Interviewer: What surface does the binder cover?

Designer: A largely helical face of a bacterial CBS domain protein, rich in leucines and bordered by charged residues. The binder, a 91-residue minibinder, lays its first and third helices against it.

Interviewer: The target sequence is MSIGQFCIRDTVIVDKDDTIVEAAKVMRAHHVGSVVVVEEAEGGCKPLGILTDRDLVVEILAEEVAPDAVTVGDVMSFELVTAQEQDGLWETLQRMRAHGVRRIPVVDERGLLVGIISADDYLEILAGELGELARLLAREKGREEQARSA

The starting binder is MSEEEFRRFNELLERLLEVLRVVRESGDEEFARRAEERMELAREFMRRLEEMAEEDPEEDDEELEELEFRFLEAMMEFMELVAEFIFSDRQ

Modelled complex:
Amino acid sequence: MSIGQFCIRDTVIVDKDDTIVEAAKVMRAHHVGSVVVVEEAEGGCKPLGILTDRDLVVEILAEEVAPDAVTVGDVMSFELVTAQEQDGLWETLQRMRAHGVRRIPVVDERGLLVGIISADDYLEILAGELGELARLLAREKGREEQARSA
Amino acid sequence: MSEEEFRRFNELLERLLEVLRVVRESGDEEFARRAEERMELAREFMRRLEEMAEEDPEEDDEELEELEFRFLEAMMEFMELVAEFIFSDRQ
């Protein structure tokens, strides 16, 4: 099982020069708590960092700054941790834990943004995979019972 | 923790119980014991998550975040154990 199979490909992005007000509007419009900060590159976008709604709240409240004067680049996380499409789910989860990040951008071999995955996405992935195992076991039992009854 | 997230945890636990019943019926006592150990660990993490969500709904608890990661890791280990059981018997 690889990250490329399970990552969220409809990724919400912003530019580092956008204001935090613009970023907040993007988060609200797309119903997301985080966005990937990118720069354009040939063939796609390269991730620079992640901005969360928590980052916005803490920065604004703690600093009492005028929100329309602050850019995404001013507040975004500077530690960039990424996963590649071919990385395993286990390896990626351990990387997220080791770096203390709940969200990780997924990139291709060229470093271009492909998607994003979060710790919460792992709940959905695991429920789906375990559900498949349960259905496999139930199908084997149901086939045996039908063969006996038929 | 949101209602949606809590619902996902409970759905996952129900799936675990379904799989564990089949493991118990397998007749492989050592495998069943190992699977039940993983299940008890998952229940403990889930219980802790519920307690923390009810007592203090504050979101920025590093302990809660670490507990969620440990729960996810335990679930992935359980899935590997069950998958090995299912597919190894078919060889």

What is the evidence?

Designer: Nothing is measured; the structures and all effects on binding are a model's predictions.

Interviewer: What does E73L/E77F do to the binder?

Designer: It ranks about the same, so the starting design stays. L73 gives up a salt bridge to the target's R97 and packs against W90, L93 and Q94, while F77 only grazes W90. The gains and losses may cancel.

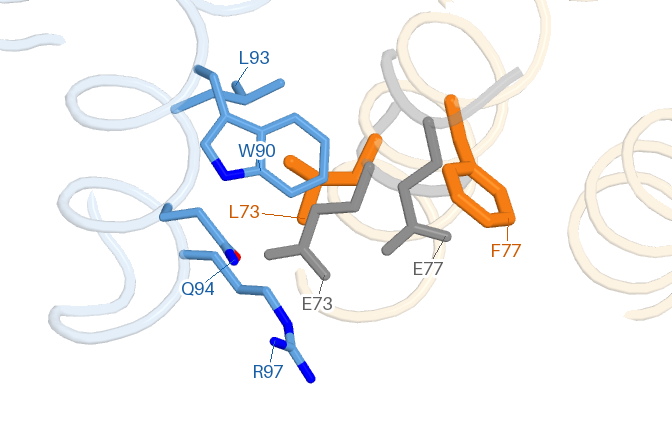
E73L/E77F near the target's W90, L93, Q94 and R97, with old side chains gray, new ones orange and target residues blue. Each close-up shows one of several predicted models, with close polar atoms joined by dashes; some don't hold up in repeat predictions, and the text doesn't count them.

Interviewer: And D60E, in the loop before helix 3?

Designer: The ranking holds level, and the change is dropped. The longer acid loses aspartate's salt bridge to the target's R54, suggesting that this pairing contributes little.

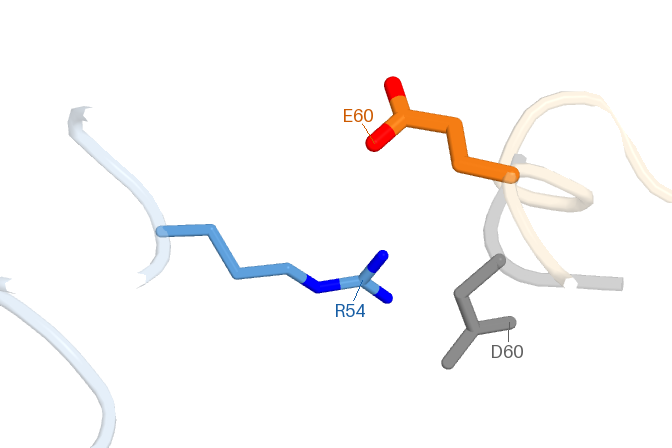
D60E beside the target's R54.

Interviewer: What about F9L/F71L?

Designer: It ranks worse and is discarded. Both phenylalanines, on helices 1 and 3, rest against the target's L123. With leucines there, the binder cannot be placed reliably, so any explanation is tentative, but one or both rings may supply necessary bulk.

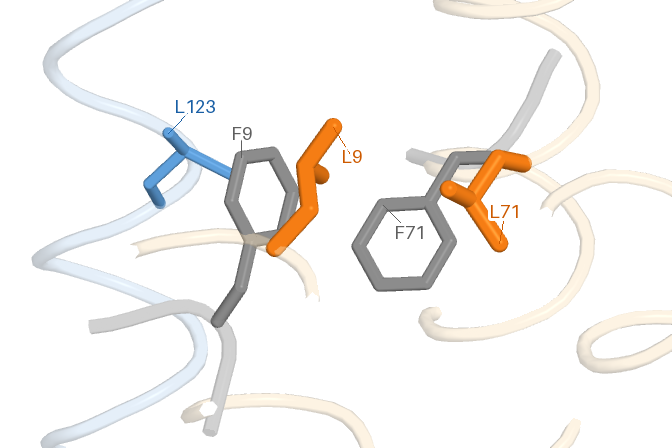
F9L/F71L around the target's L123.

Interviewer: How does E65M fare?

Designer: It is expected to be a stronger binder and becomes the best design so far. On helix 3, glutamate touches only the target's R102, whereas methionine lies along the loop of G100, V101 and R102. A flexible nonpolar chain seems to suit that surface. The binder's E59 also gains a salt bridge to the target's R103.

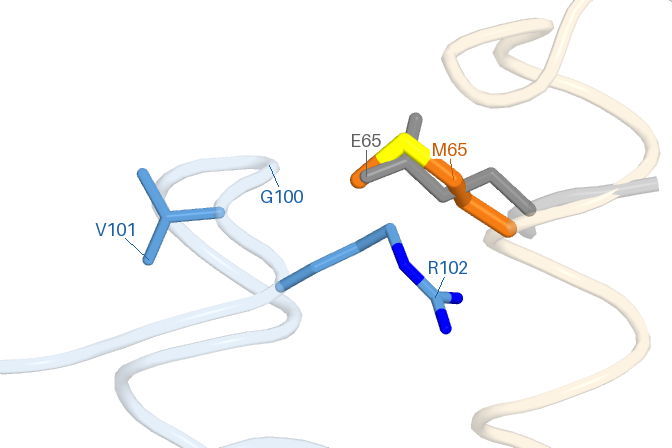
E65M against the target's G100, V101 and R102.

Interviewer: What happens with R8F/M75F?

Designer: That variant ranks far worse and is set aside. F8 packs on the target's L123, E124 and A127 but cannot keep arginine's salt bridge to E124. F75 presses on the target's L126 and L130, while the binder's L12 loses L126. Lost charge pairing or crowding could be responsible.

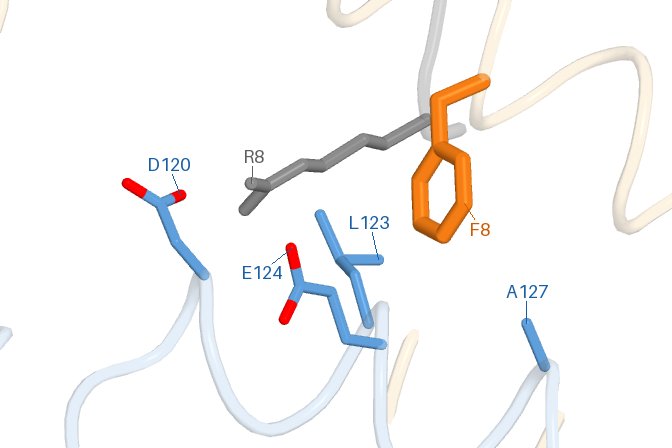
R8F near the target's D120, L123, E124 and A127.

Interviewer: And V22Q/M75L?

Designer: It ranks better, and both changes carry forward. On helix 1, Q22 keeps valine's contact with the target's L137 and adds A138. L75 settles against the target's L126 and L130, which methionine only brushes. Compact hydrophobic packing there is plausible, though neither change can take the credit alone.

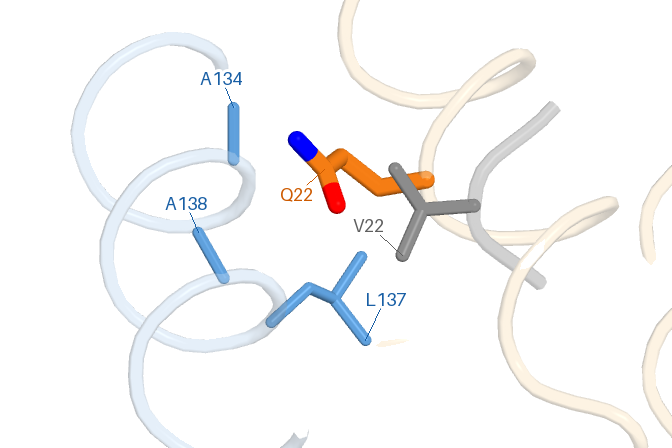
V22Q beside the target's A134, L137 and A138.

Interviewer: What of F69Q/F85M, both on helix 3?

Designer: This is expected to be a much weaker binder, so it is dropped. F69 lies across the target's L93, M96 and R97; glutamine loses M96 and brings a polar group to a largely greasy patch. M85 retains the contact with the target's L137. I suspect position 69, though the pair leaves that open.

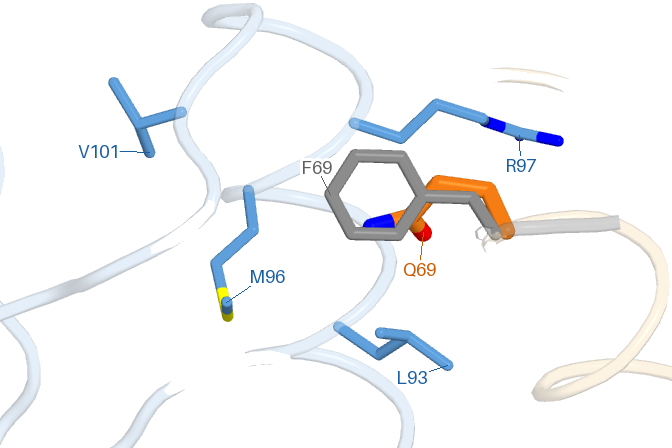
F69Q among the target's L93, M96, R97 and V101.

Interviewer: How about Q22F?

Designer: It ranks worse, so glutamine stays. The ring touches the target's L137 but loses A138, and the binder's F85 comes off L137 too. Extra bulk here may disturb neighboring packing.

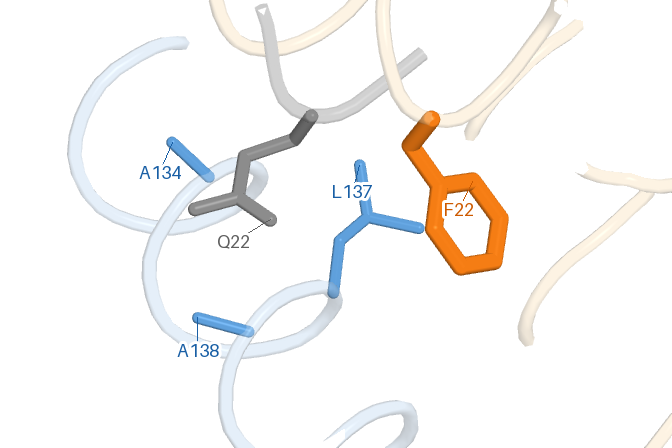
Q22F near the target's A134, L137 and A138.

Interviewer: And R7K/R70G?

Designer: The pair ranks worse and is not kept. K7 loses arginine's faint touch on the target's E124. G70 removes a positive charge near the target's R97, which might seem helpful, but it also loses packing on that residue, and glycine tends to destabilize helices.

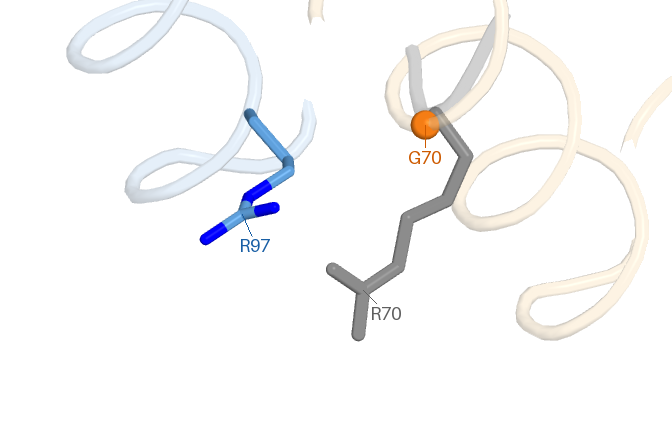
R70G opposite the target's R97.

Interviewer: What does L12A/V19L do on helix 1?

Designer: It gives what is expected to be a weaker binder, and is discarded. L12 covers the target's L126, A127 and L130, and alanine holds none of them. L19 trades the target's L130 for L137 and A138 while keeping A134. The gap at position 12 is a plausible cause.

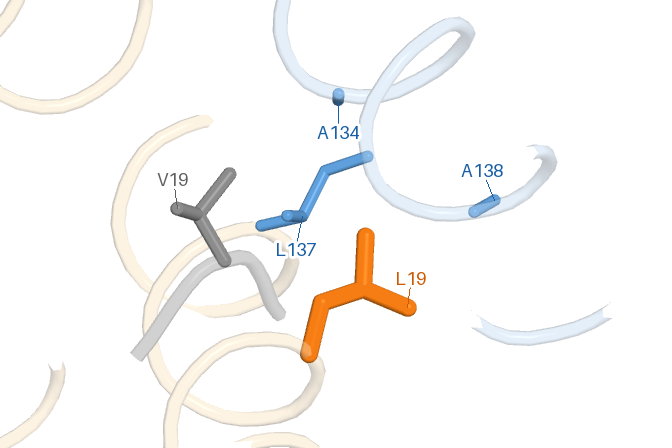
V19L near the target's A134, L137 and A138, with the old binder laid onto the new pose.

Interviewer: What about E59D/L75H?

Designer: It ranks far worse, leaving the best design so far in place. The shorter D59 loses the salt bridge to the target's R103. Polar H75 scarcely meets the target's L126 and L130, where leucine packs. Either loss could matter.

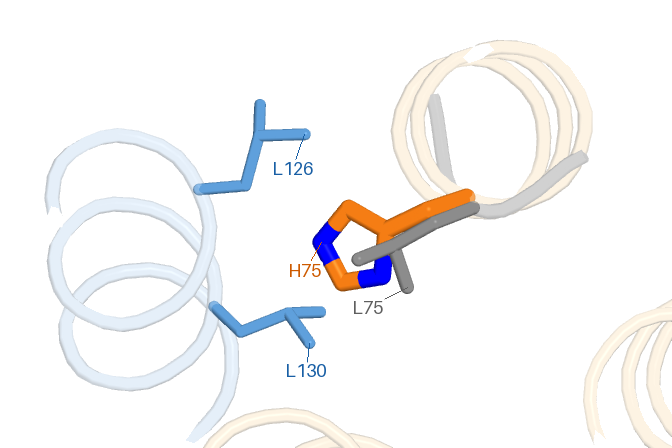
L75H facing the target's L126 and L130.

Interviewer: And V23R/R90L?

Designer: This is expected to be a stronger binder and becomes the best design so far. Valine only skims the target's L137, but R23 hydrogen-bonds to its backbone and packs on K141. The binder's L90 gives up a salt bridge to the target's E140, yet also removes a positive charge near R143. The binder's F9 gains the target's A127 and L130, so the benefit may have several sources.

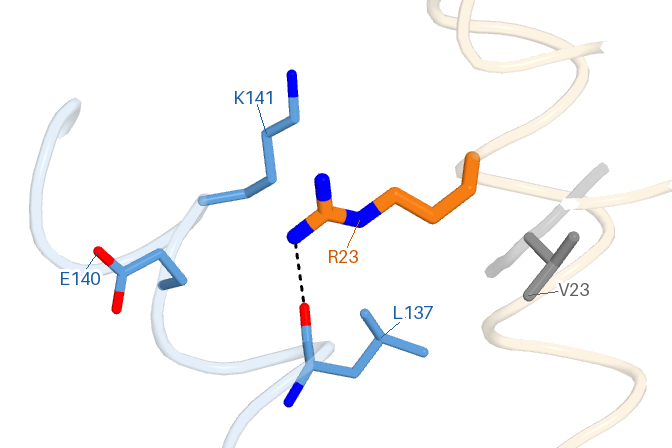
V23R near the target's L137, E140 and K141, with the old binder laid onto the new pose.

Interviewer: How does V19L/M79Y compare?

Designer: It ranks about level and is not adopted. L19 adds the target's A134 and A138. On helix 3, Y79 hydrogen-bonds to the target's E129 and reaches the target's M1, but loses L126. The binder's F31 and F85 also leave the target's L137, perhaps offsetting the gains.

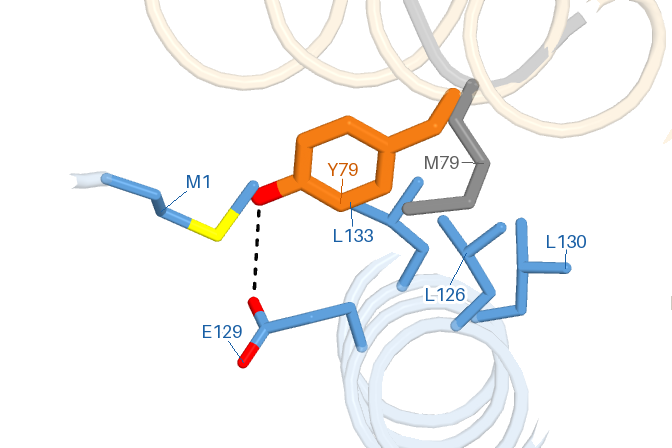
M79Y among the target's M1, L126, E129, L130 and L133.

Interviewer: What happens with D60V?

Designer: It ranks far worse, so aspartate stays. D60 hardly touches the target's R54 in this design and valine has no lasting contact, which explains little. But the binder's neighboring E59 loses its salt bridges to the target's R102 and R103. Since glutamate is tolerated at 60, the loop may need an acidic residue there, or may be distorted by branched valine.

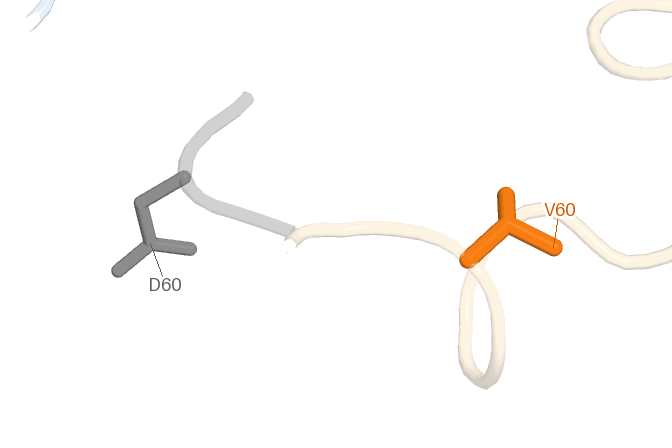
D60V, with the old binder laid onto the new pose and no target residue close enough to draw.

Interviewer: And E58D, in the same loop?

Designer: Its rank is essentially unchanged, and it is not kept. Glutamate has no stable contact and aspartate just grazes the target's R54, so little changes at the interface.

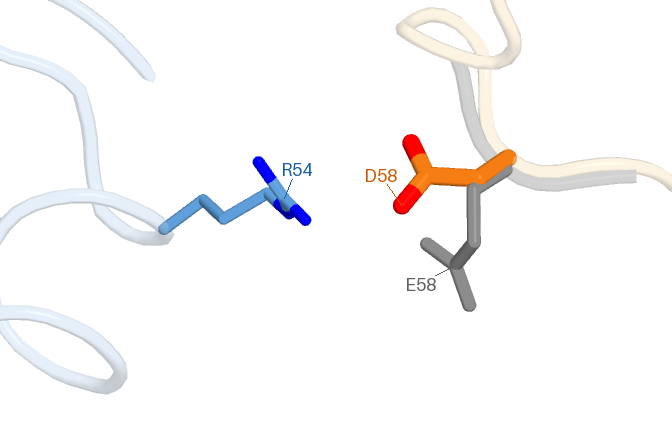
E58D near the target's R54.

Interviewer: What about E68L/M79Y?

Designer: It ranks worse and is dropped. L68 exchanges a salt bridge to the target's R102 for packing on A119 and L123. Y79 again swaps the target's L126 for its M1 and a hydrogen bond to E129. Because M79Y comes out level alongside V19L, the lost bridge is the likelier cause, though M79Y never appears alone.

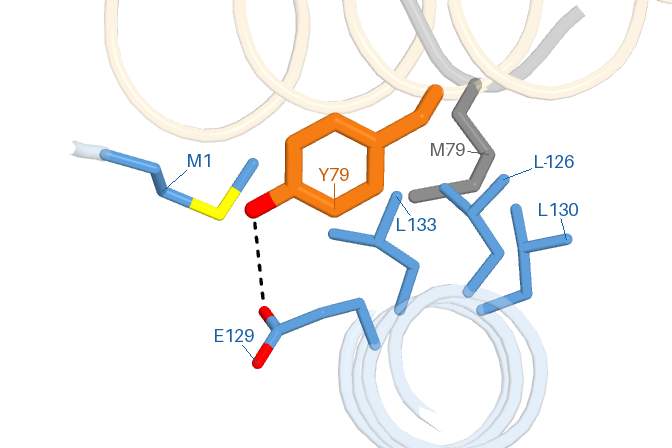
M79Y beside the target's M1, L126, E129, L130 and L133.

Interviewer: Which design is best overall?

Designer: The one carrying V22Q/V23R/E65M/M75L/R90L, which ranks far better than the start and has a confidently predicted interface.

Its sequence is MSEEEFRRFNELLERLLEVLRQRRESGDEEFARRAEERMELAREFMRRLEEMAEEDPEEDDEELMELEFRFLEALMEFMELVAEFIFSDLQ

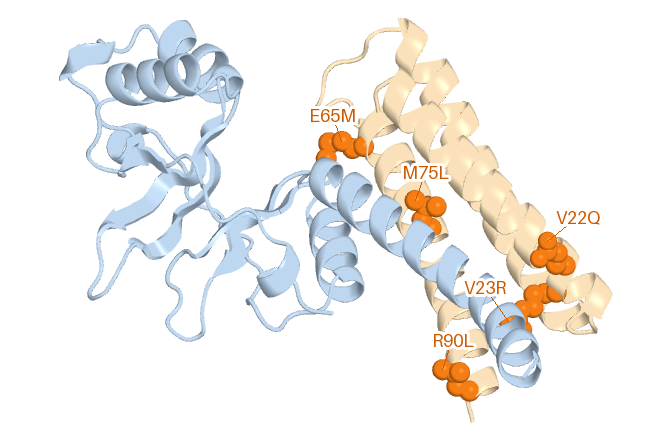
The final complex, with the target pale blue, the binder pale orange and side chains that differ from the start as orange spheres.

Interviewer: So what does this target want from a binder?

Designer: The predictions favor hydrophobic coverage from the target's W90 and L93 through L123, L126 and L130 to L137. The binder supplies it with phenylalanines at 9, 69 and 71, leucines at 12, 72 and 75, and methionines at 76 and 79. Methionine at 65, against the target's loop, is the only gain traced to a single change.

Around the edges, they favor the binder's E59 and E68 facing the target's R102 and R103, an acid at 60, and R8 facing the target's E124. Long polar side chains at 22 and 23 appear to suit the area around the target's L137.

They argue against phenylalanine at 22 and valine at 60. Less certainly, since these changes come in pairs, avoid shrinking 9, 12 or 71, making 69 or 75 polar, putting rings at 8 or 75, or placing glycine at 70. Extra hydrophobic contact alone does not guarantee a better rank, especially when it costs a salt bridge.